The binder covered a mostly helical surface on a bacterial homing endonuclease LAGLIDADG domain-containing protein. This surface combined a hydrophobic patch, formed by a phenylalanine and an isoleucine, with several charged side chains and a pair of asparagines where a helix gave way to a loop. The binder was a nanobody (VHH). Every structure and binding outcome described here was computed, and none came from measurement.

Target sequence: MQINKYLSWTYYMVDDVELDPLKVGKWMLFFNFNDQRTFFDKICEDVVIKKILQQTKCSSRPNPQGQGVAIFYLHIDDKHTHKKIIKYFIENNLIKKTKAGKFYNLSFKLDDQTRAGEYGDDFKAQLKLEEIINLSTGEFLI

Starting nanobody sequence: EVQLVESGGGVVQPGGSLRLSCVASRIIIRNYNMAWYRQTPGNQRDWLATILTSGTALYADSVKGRFTVSRDNAKNTVYLQMNSLRPEDTALYYCRDVDYGYWGQGTLVTVSS

Folding the sequences together gives this model.
């Protein structure tokens, strides 16, 4: 496993990352930087150590609102890996819930910029958490 | 309403051991990621360790291999076993849920040469 620290990001990666730039996207978990950064940094590391994902990264400095973000990379079409990472999030209470007690409907964001703008709003987040789990129960639909 | 009471602090020689306890009330710790933090005067609180709801323990690099976090869900209690203590471990120690902003009074650990 490799760890690369930069001014704005710390990256955690397997030795031979095999992520296709046309398929790769991310789940994102936002957090309070001052209180939670070191914890979410270790979450990003743990996900790679457990071989759930090939690559993650965590903010090394806050945005202007004092937030950090943990970023979890995988291919948008890799249903098995989506199931593994979402199971990890649910088992460890990493997804915030609404007042109604439902999981927030996280968006998976595709990185491929060559498709942005060609199809307008149809190429926004192609995958939502509600396509993977029942947001009320956490039960997998896939 | 939620109360977290840290205990087990004290004065210890370098190389010694202490076990801290954190008893929770009005919250069922089984459902939360429970964490230990410490603070020295004039500094921000540092995250040390978290016991995840899955039972996985995560550690800051500064304490990995020396500290062990655990919990007893039946007693609604979180523990921090601290071994090979150093003078730089002298601090006020706190427990809390990682996502919850409540801080207790803490328990003081002094490692004096």
């Amino acid at each position: 496993m490799q760890i690369n620290k930069y001014l704005s990001w710390t990256y955690y990666m397997v030795d031979d990352v095999e992520l296709d730039p046309l398929k790769v996207g991310k789940w994102m978990l936002f957090f309070n930087f001052n209180d939670q950064r070191t914890f979410f940094d270790k979450i990003c590391e743990d996900v790679v150590i457990k071989k759930i994902l090939q690559q993650t990264k965590c903010s090394s400095r806050p945005n202007p609102q004092g937030q950090g973000v943990a970023i979890f990379y995988l291919h948008i079409d890799d249903k098995h890996t989506h199931k593994k990472i979402i199971k990890y999030f649910i088992e460890n209470n990493l997804i915030k819930k609404t007042k109604a007690g439902k999981f927030y409907n996280l968006s998976f964001k595709l990185d491929d910029q060559t498709r942005a703008g060609e199809y307008g709003d149809d190429f926004k987040a192609q995958l939502k958490l509600e396509e993977i789990i029942n947001l009320s129960t956490g039960e997998f639909l896939i | 309403e939620v109360q977290l009471v840290e205990s087990g602090g004290g004065v210890v020689q370098p190389g010694g051991s202490l076990r801290l306890s954190c008893v929770a009330s009005r919250i069922i710790i089984r459902n939360y990621n429970m964490a230990w933090y410490r603070q020295t005067p004039g500094n921000q609180r540092d995250w040390l360790a978290t016991i995840l709801t899955s039972g996985t323990a995560l550690y800051a690099d500064s304490v990995k291999g020396r500290f062990t976090v655990s919990r007893d869900n039946a007693k609604n209690t979180v523990y921090l076993q601290m071994n090979s203590l150093r003078p730089e471990d002298t601090a006020l120690y706190y427990c809390r849920d990682v996502d919850y902003g409540y801080w207790g009074q803490g328990t003081l650990v002094t490692v004096s040469s």

In the starting model, binder residues W47, T50, L52, L58 and V98 gathered around target F39. Binder N31 and N33 in CDR1, with T53 and S54 in CDR2, made hydrogen bonds to the target segment from E91 to N93. Salt bridges joined binder D61 to target K42 and binder R96 to target D35. Each trial was compared with the parent, meaning the best design up to that point.

Trial 1 introduced S54N in CDR2, where the serine made hydrogen bonds to target N92 through both its backbone and its side chain. The variant ranked worse than the parent and was dropped. It could not be placed reliably on the target, so its contacts were unknown. The longer amide may have been unable to fit where the small hydroxyl had bonded.

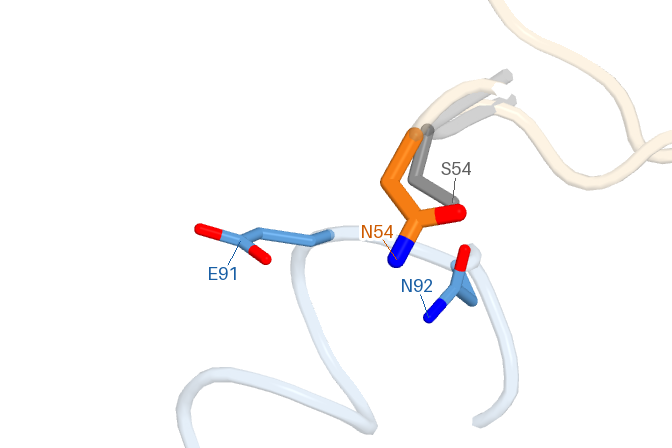
Close-up of S54N, with the old side chain in gray, the new one in orange and target residues E91 and N92 in blue. Throughout, dashed lines are the polar contacts of just the one model drawn; the text follows the consensus of the predictions, so the two can differ.

Trial 2 tested T53P at the neighboring CDR2 position, replacing a threonine that hydrogen-bonded to the backbone of target E91. This design was a better predicted binder and became the parent. The proline rested against target N92, and new hydrogen bonds linked binder T56 to target K50 and binder D99 to target N93. In exchange, binder Y37 and V98 lost their hydrogen bonds to target D35 and Q36, respectively, and binder W47 lost contact with target F39. Because proline restricts the backbone, it may have held CDR2 in a shape suited to this surface.

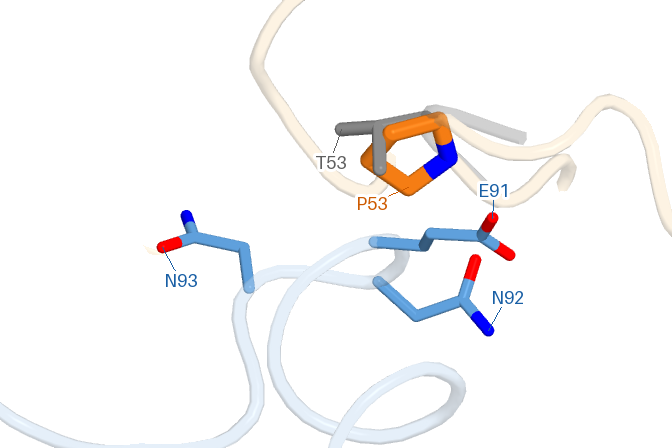
The T53P mutation beside target residues E91, N92 and N93.

In trial 3, P53V exchanged that proline, which lay against target N92, for valine. The calculation strongly disfavored the change, and P53 was kept. No dependable binding arrangement emerged. Valine is similar in size to proline but does not close a ring with the backbone, which suggested that a small nonpolar side chain alone was not enough.

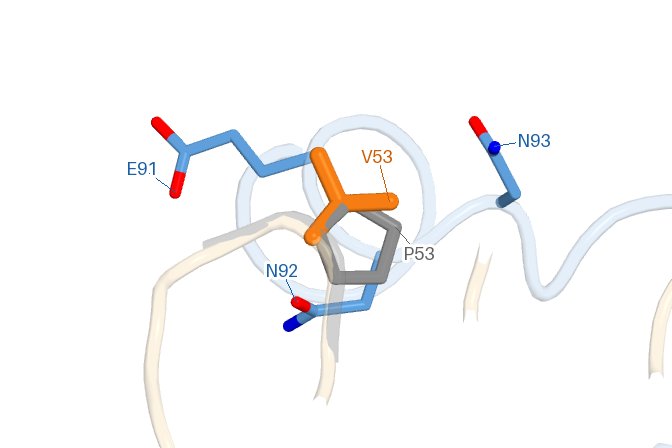
The P53V mutation beside target residues E91, N92 and N93.

Trial 4 made the CDR1 mutation N31I, at an asparagine that only grazed target N93 in this comparison. It came out behind in the prediction and was not retained. Isoleucine made similarly marginal contact with N93, so the contacts did not explain the result.

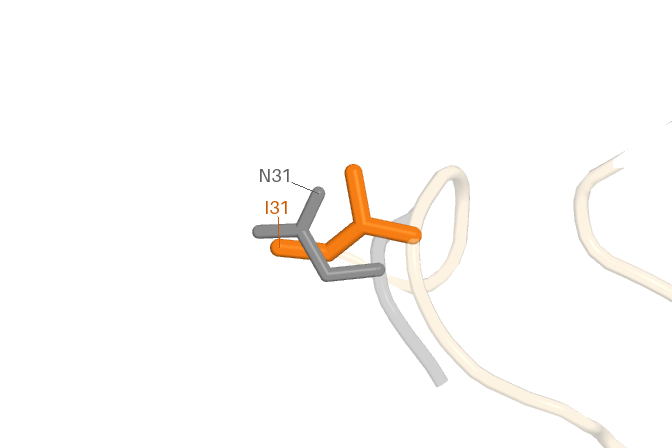
Close-up of N31I, with no target residue near enough to be drawn.

Trial 5 introduced A57L in CDR2, where the alanine had no consistent contact with the target. The variant ranked better and became the parent, now carrying T53P and A57L. Leucine formed no lasting contact either, leaving the gain unexplained at the interface. An effect on the nanobody's own packing around CDR2 was one possibility.

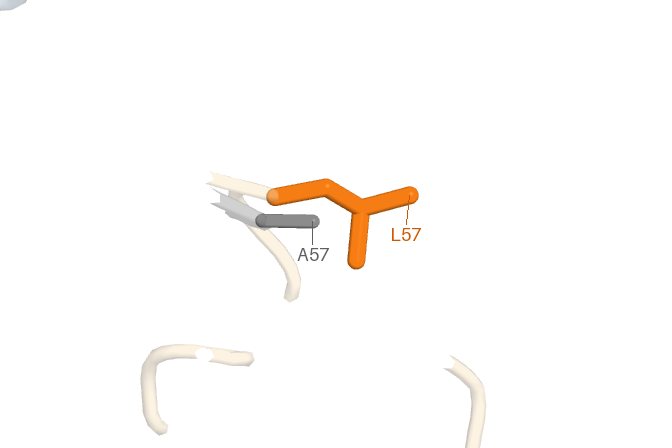
Close-up of A57L, with no target residue near enough to be drawn.

In trial 6, R96S replaced the CDR3 arginine that formed a salt bridge with target D35. The result was a poorer predicted binder, and the parent stood. Serine had no stable contact with the target. Elsewhere, binder N33 and S54 each lost a hydrogen bond to target N92, and binder L52 lost contact with target I43, while binder Y37, W47 and P53 gained packing against target D35, F39 and N93, respectively. The likely cost was the missing charge pair, since a short, neutral side chain could not offset the aspartate, although the wider rearrangement may also have contributed.

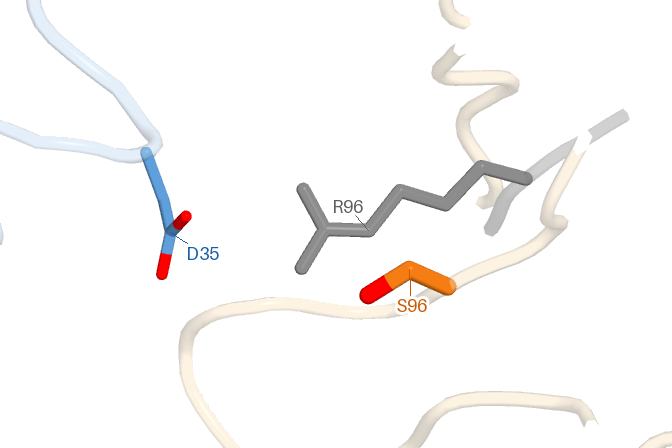
The R96S mutation and target residue D35.

Trial 7 tested S54K. In the parent, this CDR2 serine lay against target E91 and still bonded to target N92 through its backbone and side chain. The variant fell far behind in the prediction and was discarded. The model gave no trustworthy placement for it. Together with S54N, this suggested that the position had room for a small hydrogen-bonding group but little tolerance for longer side chains, whether neutral or charged, despite the nearby glutamate.

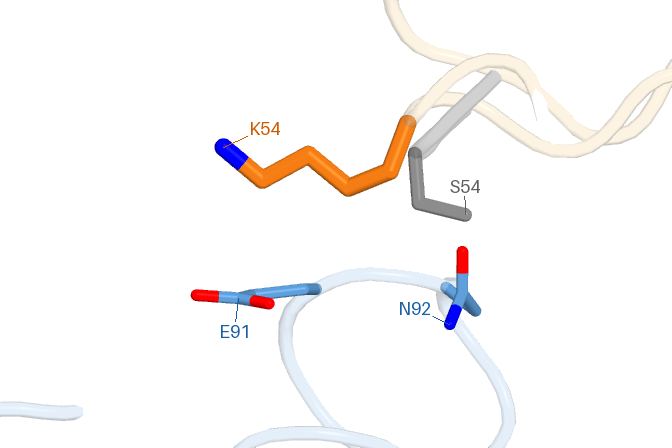
The S54K mutation beside target residues E91 and N92.

Trial 8 made the mutation Y59E, at a CDR2 tyrosine in only faint contact with target K42. The calculation disfavored it, so Y59 remained. The glutamate made a hydrogen bond to K42 through its backbone, but no salt bridge appeared. That added bond did not account for the outcome, and the loss of the aromatic ring may instead have disturbed packing within the nanobody.

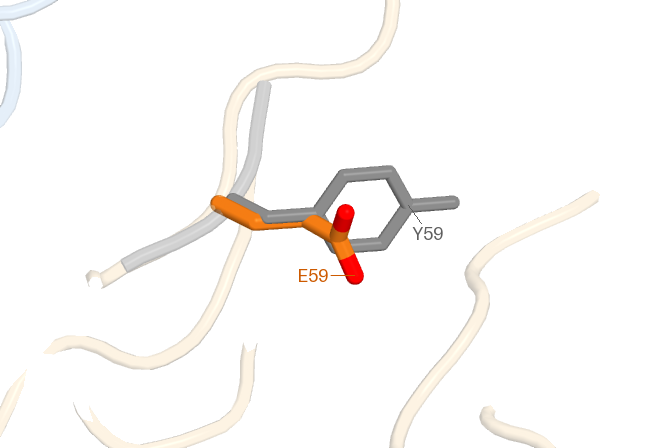
Close-up of Y59E, with no target residue near enough to be drawn.

In trial 9, L52F altered a CDR2 leucine that sat against target F39, I43 and N92. The variant ranked far worse and was set aside. Its position on the target was too uncertain for contacts to be assigned. Leucine had spanned the hydrophobic patch and the adjacent asparagine, and a larger, rigid ring probably did not fit that space even though it was also nonpolar.

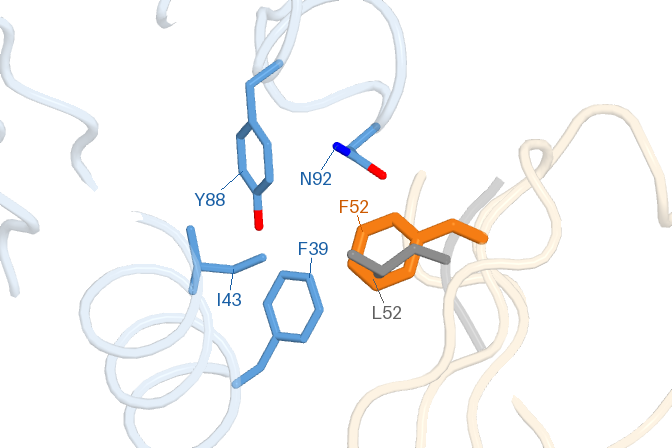
The L52F mutation among target residues F39, I43, Y88 and N92.

Trial 10 introduced N33F in CDR1, where the asparagine hydrogen-bonded to the backbone of target N92. This was a much poorer predicted binder, and N33 was retained. The prediction did not settle on a credible complex. A phenylalanine side chain cannot supply that hydrogen bond, and its bulk may also have crowded the target backbone.

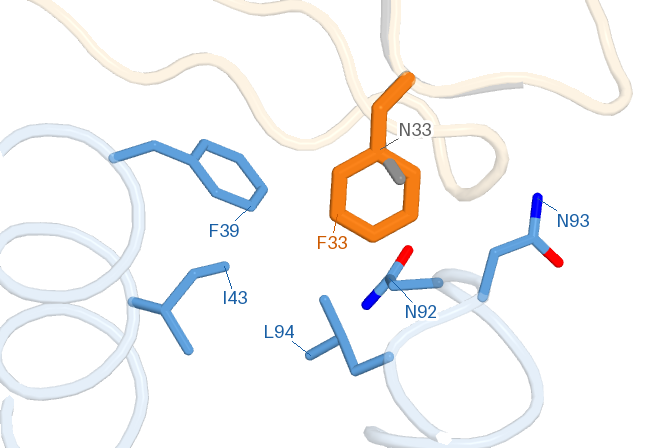
The N33F variant laid onto the parent's pose, with target residues F39, I43, N92, N93 and L94.

Trial 11 tested P53L, at the CDR2 proline resting on target N92. It was strongly disfavored by the calculation, leaving the parent unchanged. Leucine lay against target E91, N92 and N93. Binder W47 and V98 gained contact with target F39, and binder D99 gained a hydrogen bond to target Q36, but binder N31 and D99 both lost their hydrogen bonds to target N93. The broader packing apparently did not compensate for those bonds or for the backbone restraint of proline.

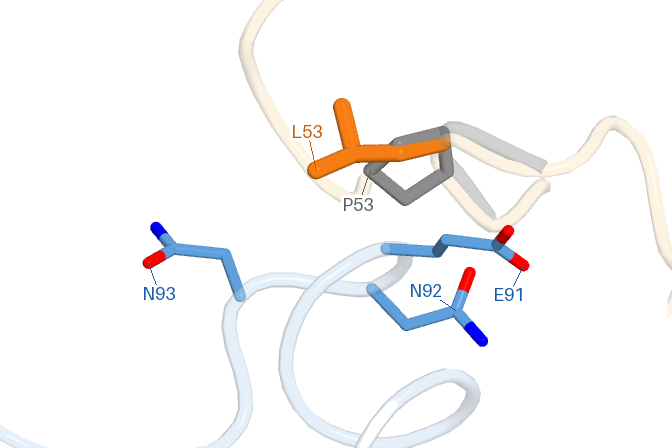
The P53L mutation beside target residues E91, N92 and N93.

In trial 12, V98M replaced a CDR3 valine that, in the parent, only brushed target Q36. The variant came out far ahead in the prediction and became the parent, adding V98M to T53P and A57L. Methionine packed against target F39, binder W47 regained its contact with the same residue, and binder D99 added packing against target N93. The longer, flexible side chain probably reached hydrophobic surface that valine had left uncovered, helping to bury the aromatic ring.

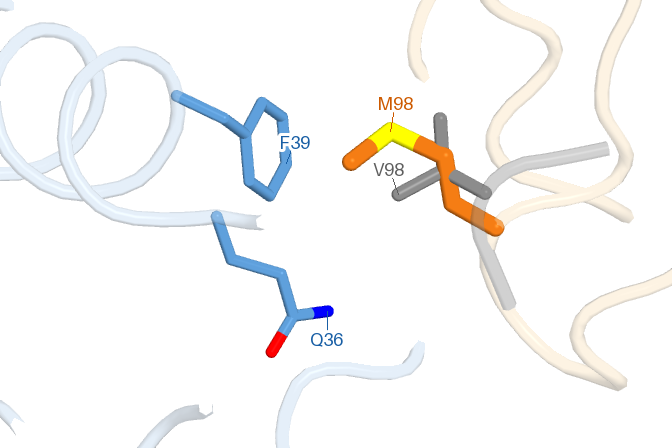
The V98M mutation with target residues Q36 and F39.

Trial 13 made the CDR2 mutation T56K, at the threonine that hydrogen-bonded to target K50. It ranked far worse than the parent and was not carried forward. No reliable complex was obtained. A likely reason was that lysine removed a hydrogen-bond acceptor for K50 and brought a second positive charge close to it.

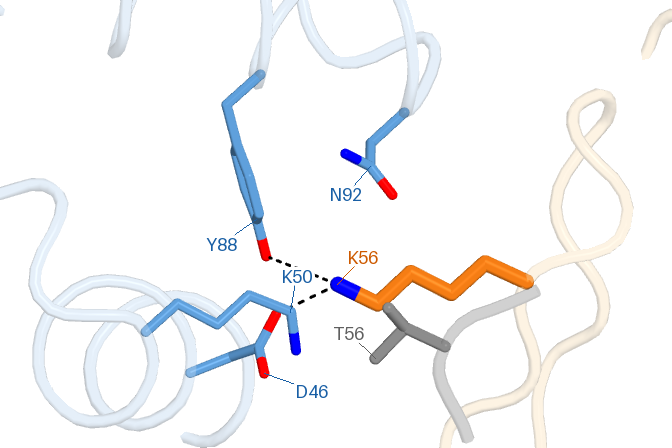
The T56K mutation among target residues D46, K50, Y88 and N92.

Trial 14 introduced R96K, at the CDR3 arginine paired with target D35. The two designs came out about level in the prediction, and the parent kept its arginine. Lysine preserved the salt bridge, and binder Y37 gained a hydrogen bond to D35. Set beside R96S, this suggested that a positive charge within reach of the aspartate mattered more than the particular group carrying it.

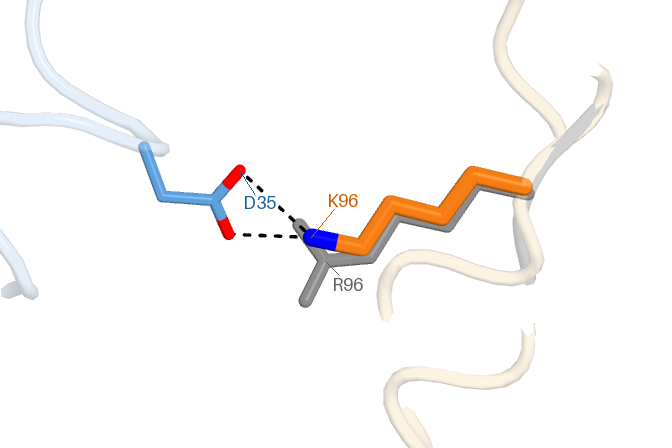
The R96K mutation and target residue D35.

Trial 15 applied P53V to the parent that now contained A57L and V98M, in which the proline still lay against target N92. The variant was a poorer predicted binder and was dropped, although the deficit was smaller than in trial 3. Valine made only glancing contact with target E91, N92 and N93. Proline had thus ranked above threonine, valine and leucine, consistent with a role in shaping the loop.

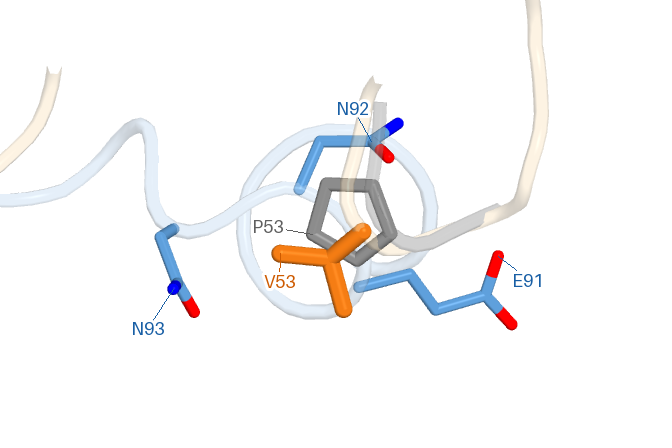
Close-up of P53V with target residues E91, N92 and N93.

The best design overall was the one from trial 12, carrying T53P, A57L and V98M. It was a far better predicted binder than the starting nanobody, and its interface was modelled with confidence.

Final nanobody sequence: EVQLVESGGGVVQPGGSLRLSCVASRIIIRNYNMAWYRQTPGNQRDWLATILPSGTLLYADSVKGRFTVSRDNAKNTVYLQMNSLRPEDTALYYCRDMDYGYWGQGTLVTVSS

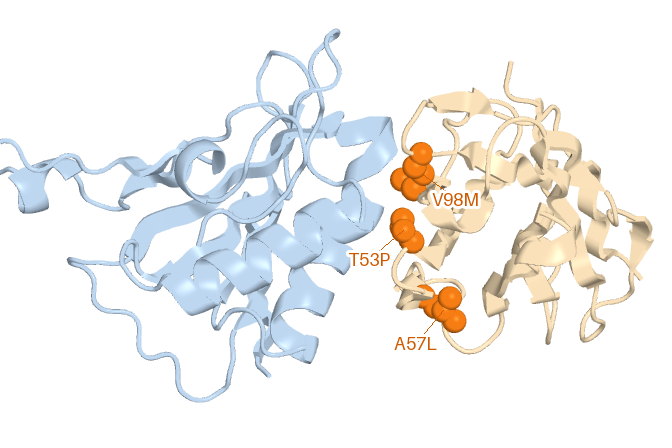
The whole final complex, with the target in pale blue, the binder in pale orange and the side chains that differ from the start as orange spheres.

Against this target, the predictions favored a binder that surrounded target F39 with well-fitted, largely nonpolar side chains. Binder W47, T50, L58 and M98 provided that cover, with the reach of methionine strongly preferred to valine at position 98. Along target E91 to N93, they favored compact residues and preserved hydrogen bonds: asparagine at binder positions 31 and 33, leucine at 52, proline at 53 and serine at 54, with binder D99 also bonding to target N93. The target's charged residues were met by complementary partners, namely arginine or lysine at binder position 96 for target D35, the hydroxyl of binder T56 for target K50, and binder D61 for target K42. The roles of binder W47, T50, L58, D61 and D99 rested on modelled contacts alone, since none was mutated. Leucine at binder position 57 and tyrosine at 59 were preferred for reasons the contacts did not reveal. The changes to avoid, according to the predictions, were bulky aromatic rings at binder positions 33 and 52, isoleucine at 31, replacement of the proline at 53, longer side chains at 54, a positive charge at 56 and loss of the positive charge at 96.